# Design review: a minibinder for a Streptococcus suis MucBP domain

The target was a MucBP domain-containing protein from Streptococcus suis.

Target sequence: VYEEVKGDVVVNYVNTDGKVIATPVVDTKATSTGTAYDTTDNKPEKIIEDATGDVYYYKEVQAGSNETGKVVEGTTEVTYVYENAGNVVV

Starting minibinder sequence: SSPFAKSVVELYDIILDALETGDFTPYFRFLRENPGMSSADILAVWRQAQAAHERRLRRRARRQ

In silico complex, binder last:
Amino acid sequence: VYEEVKGDVVVNYVNTDGKVIATPVVDTKATSTGTAYDTTDNKPEKIIEDATGDVYYYKEVQAGSNETGKVVEGTTEVTYVYENAGNVVV
Amino acid sequence: SSPFAKSVVELYDIILDALETGDFTPYFRFLRENPGMSSADILAVWRQAQAAHERRLRRRARRQ
């Protein structure tokens, strides 16, 4: 007998080329389907990439992912796209 | 569909279970099977799972 239907929501952080710039965040883990989720608490305005020190600012949610919704079976990915601010030198 | 995001979800669950049970064998198995995950990523997931575990403990205390 399988237990309950549950799902996860994970947030990805990528640059405009689709490269991962920060560790994904598990927003919602093992939660009953139909439960409302909202990933906006995991949407920092600024990310500093650890490996490079490059500075990124939030640009948009990736087309096809939804930062709000209802949990479905499996892993729902919400991807935030960031733009490199890189030339902030005076 | 990001395989890396799914690996993060898997590791998160493994750490939560290890914190609850005290059995870290699945965690070390995961590290062995996933050598491409950086130390920085592992630490970041660890911090997420620890925060979740602490919230769970606080919820249990309030319900008593």

All structures and effects on binding described here were computed, not measured in an experiment.

## 1. Phe4→Leu

Phe4, in the binder's first helix, lay against the target's Val20 and Pro24. Replacing it with leucine was predicted to strengthen binding, and this variant became the current lead. Leu4 kept the Pro24 contact but no longer reached Val20, while binder Val9 lost touch with target Lys29. These losses did not explain the gain, though a smaller hydrophobic side chain may have fitted better beside the proline ring.

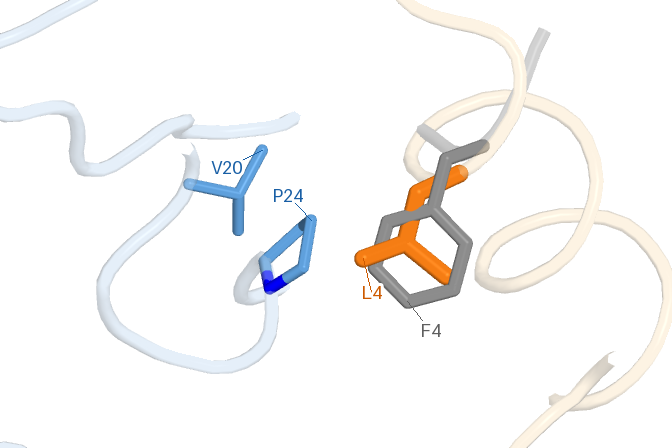
Phe4→Leu beside Val20 and Pro24, with the old side chain gray, the new one orange and target residues blue. Each close-up shows one of several predicted models, with close polar atoms joined by dashes; only those that persist from model to model count as bonds in the text.

## 2. Ser2→Asp, Val9→Thr and Asp41→Gln

Ser2, in the binder's N-terminal loop, made a backbone hydrogen bond to target Glu77. Val9 in helix 1 touched target Val10, and Asp41 in helix 3 rested on target Thr23 and hydrogen-bonded to it. The variant was far less likely to bind than the current lead, by the model, and had no reliable placement. Charge repulsion near Glu77, a hydroxyl against Val10 or a disturbed Thr23 bond could each have contributed.

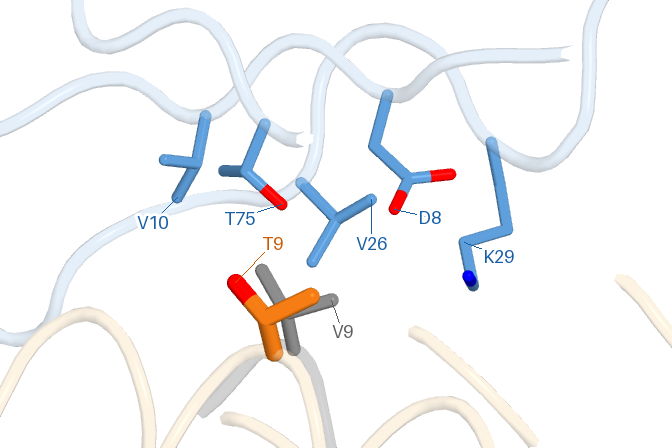
Val9→Thr overlaid on the earlier design's pose, near target Asp8, Val10 and Lys29.

## 3. Gln48→Glu

From helix 3, Gln48 hydrogen-bonded to the backbone of target Pro24 and Val26 and leaned on Val25. The edit was expected to reduce affinity sharply, and no dependable complex emerged. Glutamate has nearly the shape of glutamine but cannot donate a hydrogen bond when charged. Since proline's backbone can only accept one, the lost donor was a likely cause.

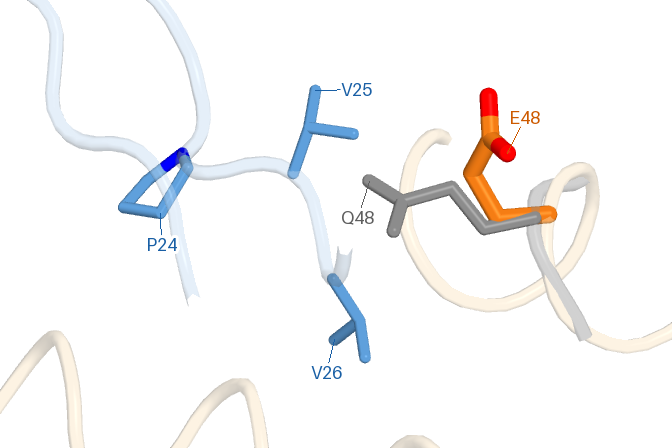
Gln48→Glu on the earlier design's pose, with target Pro24, Val25 and Val26.

## 4. Val8→Leu, Tyr12→Phe and Asp41→Gln

In helix 1, Val8 touched target Pro24 and Tyr12 lay across target Val26 and Lys29, while Asp41 held its hydrogen bond to target Thr23. By the score, this variant was far inferior to the current lead, and its position on the target was uncertain. The edits looked conservative, yet they lengthened two interface side chains and removed a hydroxyl from a third. Their effects could not be separated.

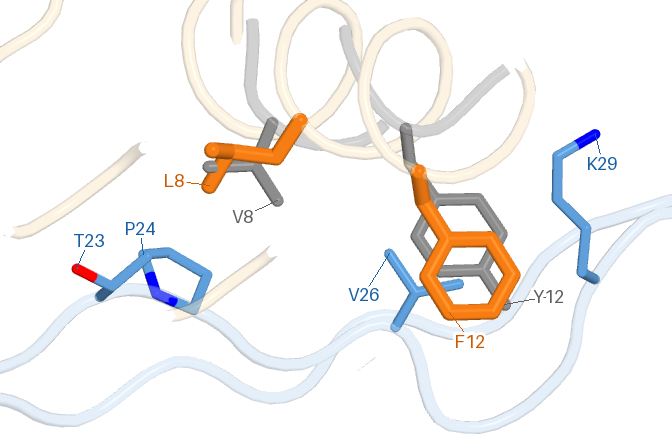
Val8→Leu and Tyr12→Phe near target Pro24, Val26 and Lys29.

## 5. Ser1→Trp, Leu4→Phe and Gln48→Ile

The binder's terminal Ser1 grazed target Glu77, Leu4 touched target Pro24, and Gln48 bonded to the target backbone. The combination was predicted to weaken binding greatly and left the docking unresolved. Phenylalanine at position 4 had been compatible with the starting complex, so suspicion fell more on the bulky tryptophan or on isoleucine, whose side chain cannot form hydrogen bonds.

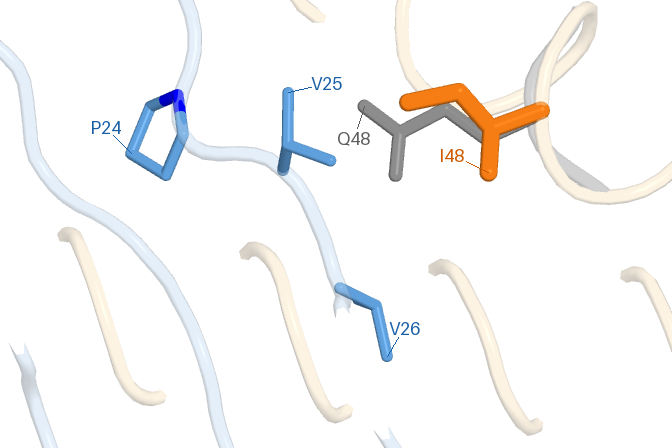
Gln48→Ile superimposed on the earlier design's pose, beside target Pro24, Val25 and Val26.

## 6. Leu4→Glu

Leu4 gave helix 1 a nonpolar contact with target Pro24. With glutamate there, the binder was much less likely to bind, by the model, which found no convincing arrangement for the pair. A carboxylate would probably have had to shed water against the proline ring with no compensating partner, and this acidic target offered little attraction for more negative charge.

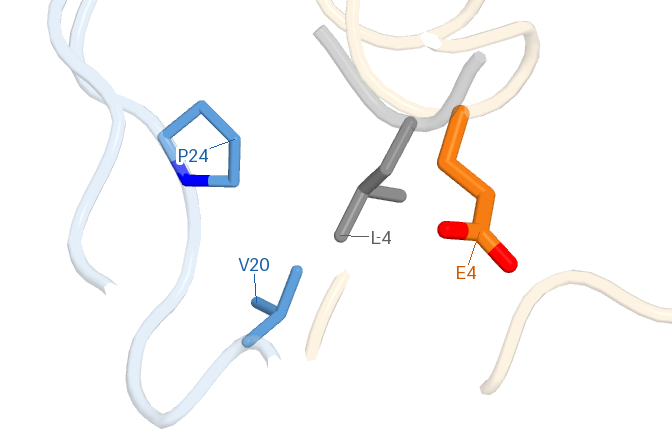
Leu4→Glu on the earlier design's pose, near target Val20 and Pro24.

## 7. Phe24→Trp, Asp41→Thr and Gln48→Glu

The binder's Phe24, in helix 2, had no persistent contact with the target. Asp41 and Gln48 supplied helix 3's hydrogen bonds to target Thr23 and the backbone just beyond it. A large drop in affinity was expected, and the binding mode was undefined. Gln48→Glu had done as much alone, so the result said little about the other two edits, except that they did not rescue it.

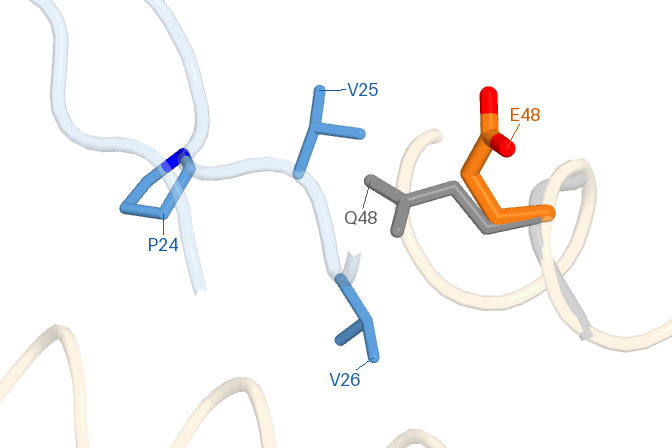
Gln48→Glu laid onto the earlier design's pose, next to target Pro24, Val25 and Val26.

## 8. Ala5→Arg, Asp41→Gln and Ala44→Ile

Ala5 in helix 1 sat against target Val10, while Asp41 and Ala44 in helix 3 both met target Thr23. The variant proved far inferior by the score and could not be placed with confidence. An alanine in contact often marks a close approach, so arginine or isoleucine may have pushed a helix away. The altered hydrogen-bonding group at position 41 was another possible cause.

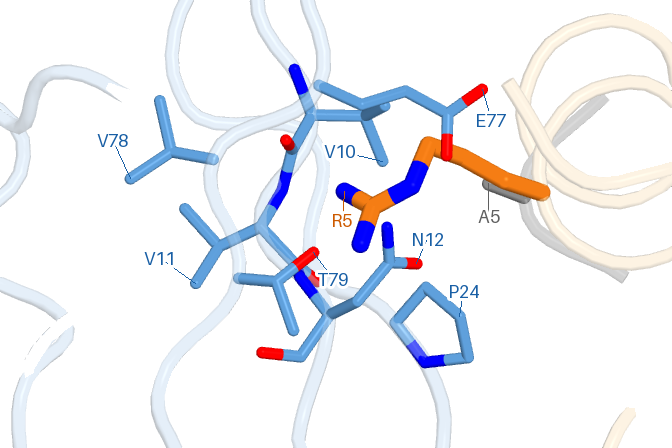
Ala5→Arg overlaid on the earlier design's pose, among target Val10, Asn12, Pro24 and Glu77.

## 9. Ser1→Arg, Ala5→Gln and Gln48→Met

Ser1 only brushed target Glu77, Ala5 touched target Val10, and Gln48 bridged the backbone of target Pro24 and Val26. Together the edits were predicted to weaken binding severely, with no trustworthy structure for the complex. Methionine offered glutamine's reach without its amide, and glutamine at position 5 may have crowded Val10. Any attraction between Arg1 and Glu77 was apparently insufficient.

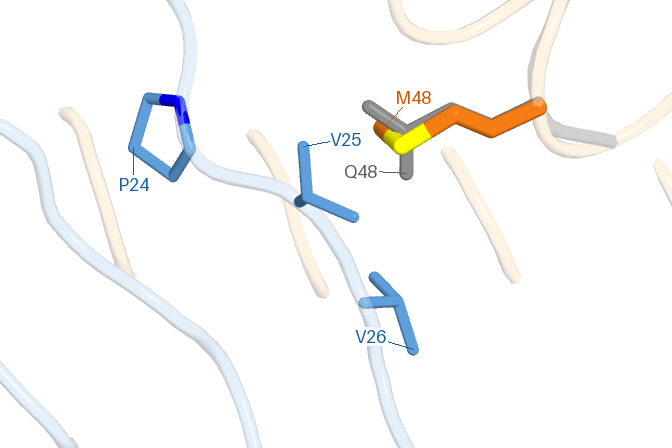
Gln48→Met on the earlier design's pose, with target Pro24, Val25 and Val26.

## 10. Gln48→Leu

Besides its backbone hydrogen bonds, Gln48 made side-on contact with target Val25. Leucine in its place left the binder far less likely to bind, by the model, and without a settled orientation. Leucine might have suited Val25, but it could not satisfy the target's backbone groups. Taken with the glutamate result, this suggested that the amide mattered more than size or hydrophobicity.

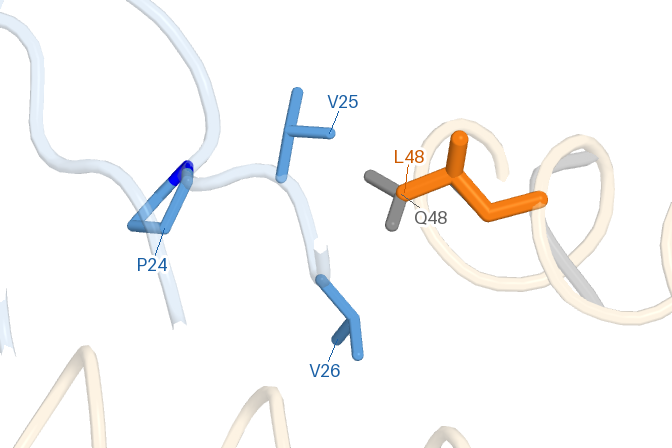
Leucine replacing Gln48, overlaid on the earlier design's pose beside target Pro24, Val25 and Val26.

## 11. Leu4→Lys

In the current lead, Leu4 rested on target Pro24. The change to lysine was expected to reduce affinity substantially. A complex was still modelled, with Lys4 touching both Val20 and Pro24, but binder Ala5 lost its contact with target Val10. Charge of either sign had now fared badly here, probably because the patch was nonpolar. As with phenylalanine, reaching Val20 was no sign of a better design.

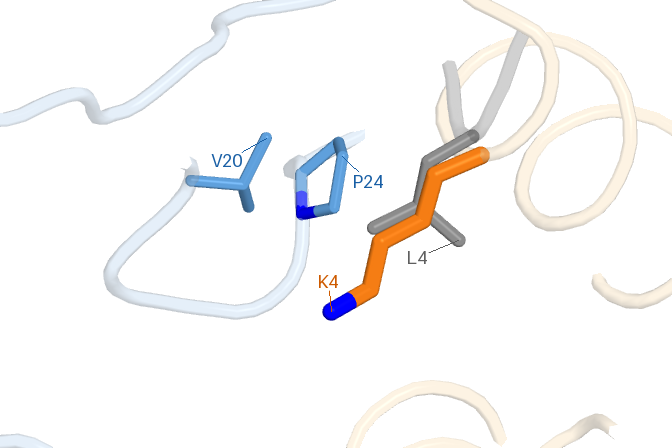
Leu4→Lys beside target Val20 and Pro24.

## 12. Ala5→Tyr, Val8→Ile and Asp13→Leu

Along helix 1, Ala5 touched target Val10, Val8 touched target Pro24, and Asp13 lay against target Lys29 in a salt bridge. The score put this variant far below the current lead, and no clear docking position was found. Leucine could not keep the salt bridge, and the tyrosine ring or isoleucine's extra carbon may have overfilled the interface. No single edit could be blamed.

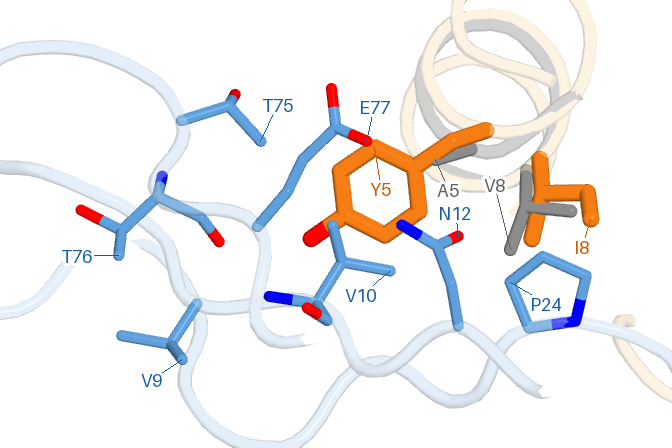
Ala5→Tyr and Val8→Ile on the earlier design's pose, near target Val10, Asn12, Pro24 and Glu77.

## 13. Val8→Lys, Val9→Gly and Gln48→Glu

Binder Val8 and Val9 covered target Pro24 and Val10 respectively, and Gln48 was bonded to the target backbone. The prediction was for much weaker binding, with the partners' arrangement left in doubt. Gln48→Glu could have accounted for that by itself. Lysine also put a charge near the proline, while glycine removed a hydrophobic side chain and tends to loosen helices.

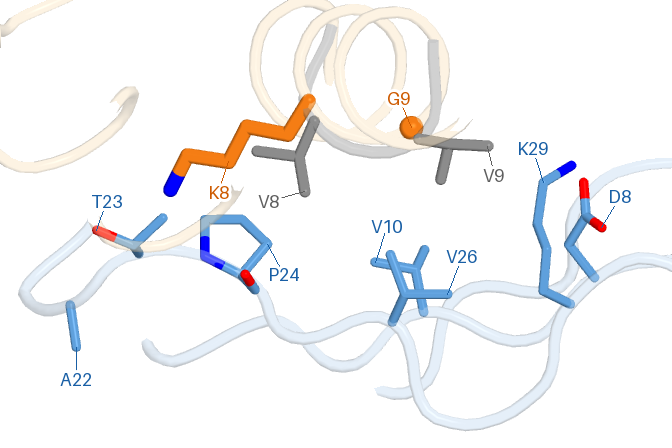
Val9→Gly and Val8→Lys superimposed on the earlier design's pose, near target Val10, Pro24 and Val26.

## 14. Ala5→Leu, Asp41→Thr and Ala44→Leu

Ala5 faced target Val10, and Asp41 and Ala44 shared target Thr23. By the model, this variant was much less likely to bind, and it lacked a credible bound position. As in variant 8, both alanines had grown while Asp41 was replaced. Crowding again seemed plausible, this time with no added charge, but disruption of the Thr23 hydrogen bond fitted equally well.

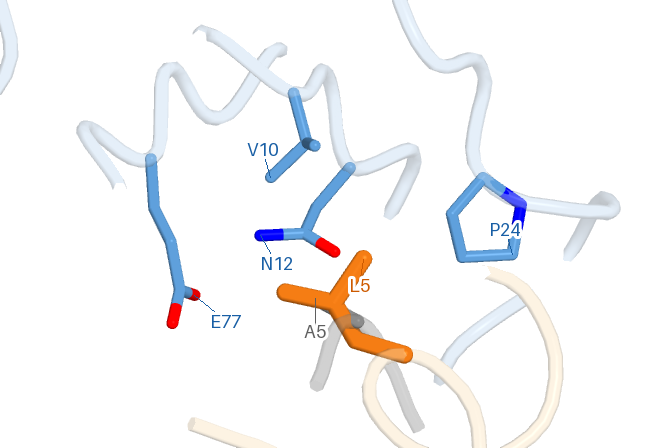
Ala5→Leu among target Val10, Asn12, Pro24 and Glu77.

## 15. Val9→Ala

The binder's Val9 lay against Val10 on a target strand. Trimming it to alanine was expected to reduce affinity markedly, and the binder no longer docked consistently. Alanine favors helices, so damage to helix 1 seemed unlikely. More probably, a lone methyl group was too small to cover this part of the target.

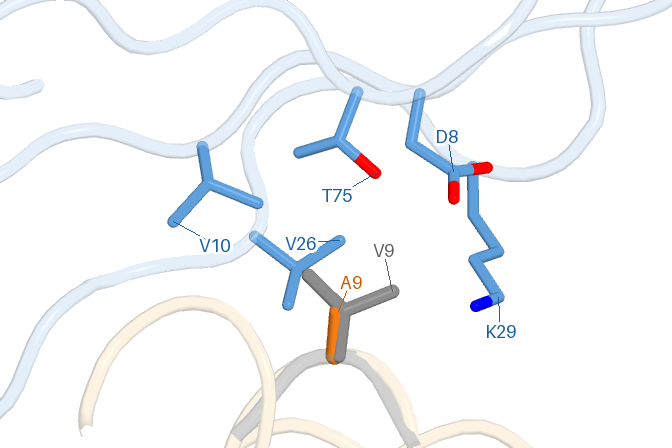
Val9→Ala near target Asp8, Val10, Val26, Lys29 and Thr75.

## 16. Asp13→Arg

Asp13 in helix 1 was paired with target Lys29 through a salt bridge. Reversing its charge gave a variant far inferior by the score, with no secure placement. Arginine would have set one positive charge against another, besides adding bulk. The local pairing with Lys29 appeared to count for more than the target's overall negative charge.

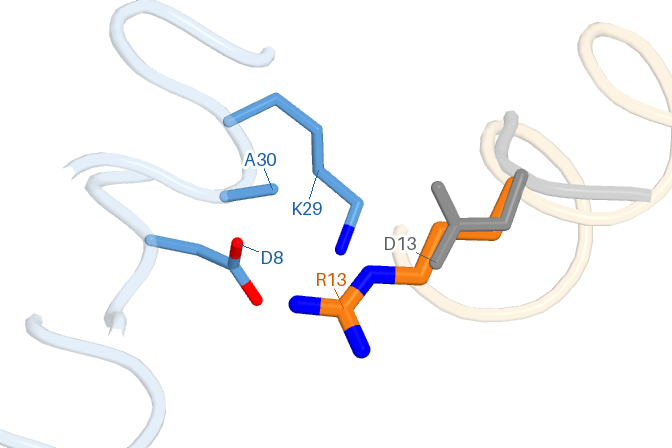
Asp13→Arg laid onto the earlier design's pose, beside target Asp8, Lys29 and Ala30.

## 17. Ser2→His, Val8→Phe and Gln48→Tyr

Ser2 bonded through its backbone to target Glu77, Val8 sat on target Pro24, and Gln48 engaged the backbone of target Pro24 and Val26. These three aromatic replacements were predicted to weaken binding drastically and gave no well-defined complex. Tyrosine's hydroxyl was probably too far out to stand in for the amide, and the rings at positions 8 and 48 may have been too large.

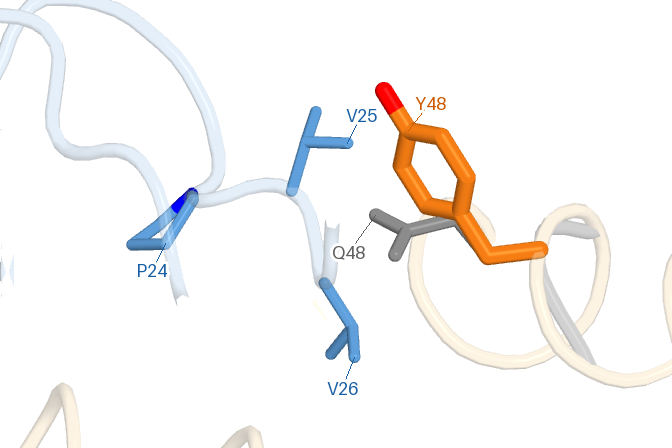
Gln48→Tyr on the earlier design's pose, with target Pro24, Val25 and Val26.

## 18. Ser7→Leu, Val9→Met and Ala40→Ser

In helix 1, Ser7 made no lasting target contact and Val9 touched target Val10. Ala40, in helix 3, only skimmed target Thr23. The variant was expected to enhance affinity, and it became the current lead with all three edits. Met9 reached target Asp8, Val10, Lys29 and Thr75, Ser40 lightly touched target Thr23 and Asp50, and Leu7 stayed clear of the interface.

Methionine's long, flexible side chain offered the most visible explanation, in keeping with the loss when Val9 was shortened. It was not tested alone, however, and Leu7 might have helped by steadying the helix.

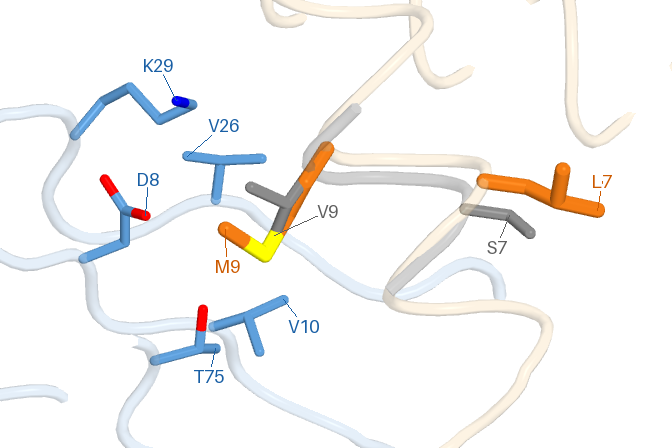
Val9→Met and Ser7→Leu, with target Asp8, Val10, Val26, Lys29 and Thr75.

## 19. Ser2→Val, Lys6→Arg and Ser39→Ala

In the new lead, Ser2 had only glancing contact with target Asn12 and Glu77. Neither Lys6 in helix 1 nor Ser39 in helix 3 regularly touched the target. This variant was superior by the score, and all three edits were kept. Val2 settled against Asn12 and made the backbone hydrogen bond to Glu77 seen in earlier designs, while Arg6 and Ala39 remained out of contact. Valine may have anchored the N-terminal loop, although indirect help from the other edits could not be excluded.

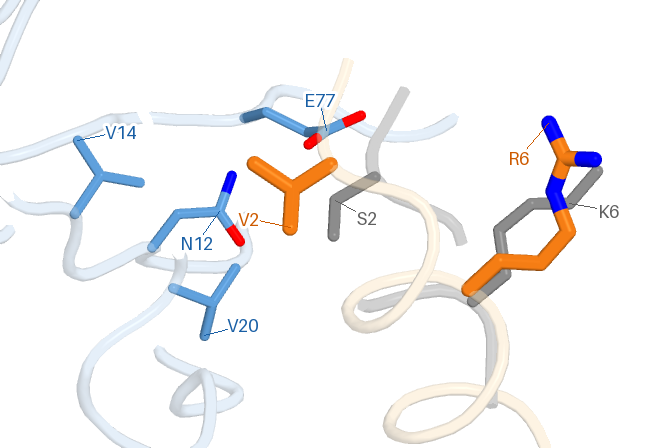
Ser2→Val and Lys6→Arg, with target Asn12, Val14, Val20 and Glu77.

## The final design and what the predictions favored

Variant 19 was the best design overall, far superior to the start by the score, with a confidently modelled interface. It carried Ser2→Val, Phe4→Leu, Lys6→Arg, Ser7→Leu, Val9→Met, Ser39→Ala and Ala40→Ser.

Final minibinder sequence: SVPLARLVMELYDIILDALETGDFTPYFRFLRENPGMSASDILAVWRQAQAAHERRLRRRARRQ

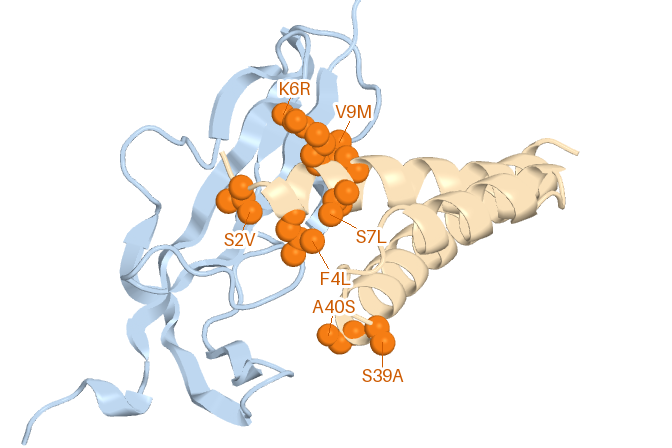
The whole final complex, with the target pale blue, the binder pale orange and side chains that differ from the start as orange spheres.

The predictions favored a mostly hydrophobic face on helix 1. Leucine was the best residue tried at position 4, against target Pro24. Position 9 appeared to need nonpolar bulk, and in the final complex Met9 spanned target Asp8, Val10, Val26 and Lys29. Binder Ala5 and Val8 also met Pro24, Ala5 touched Val10, and Tyr12 covered Val26 and Lys29. Ahead of the helix, Val2 lay against target Asn12.

Among polar contacts, the best supported were the Gln48 amide at the backbone of target Pro24 and Val26, and the acidic Asp13 opposite target Lys29. Helix 3 also placed Asp41 and Ala44 on target Thr23, and Ser40 on target Asp50. Ala5, Val8, Tyr12, Asp41 and Ala44 were changed only in combinations, so keeping them was a cautious choice rather than a demonstrated need.

The clearest things to avoid, by the model, were a charge at position 4, a smaller side chain at 9, a positive charge at 13 and loss of the amide at 48. Larger residues at 5, 8 and 44 were suspect on weaker evidence.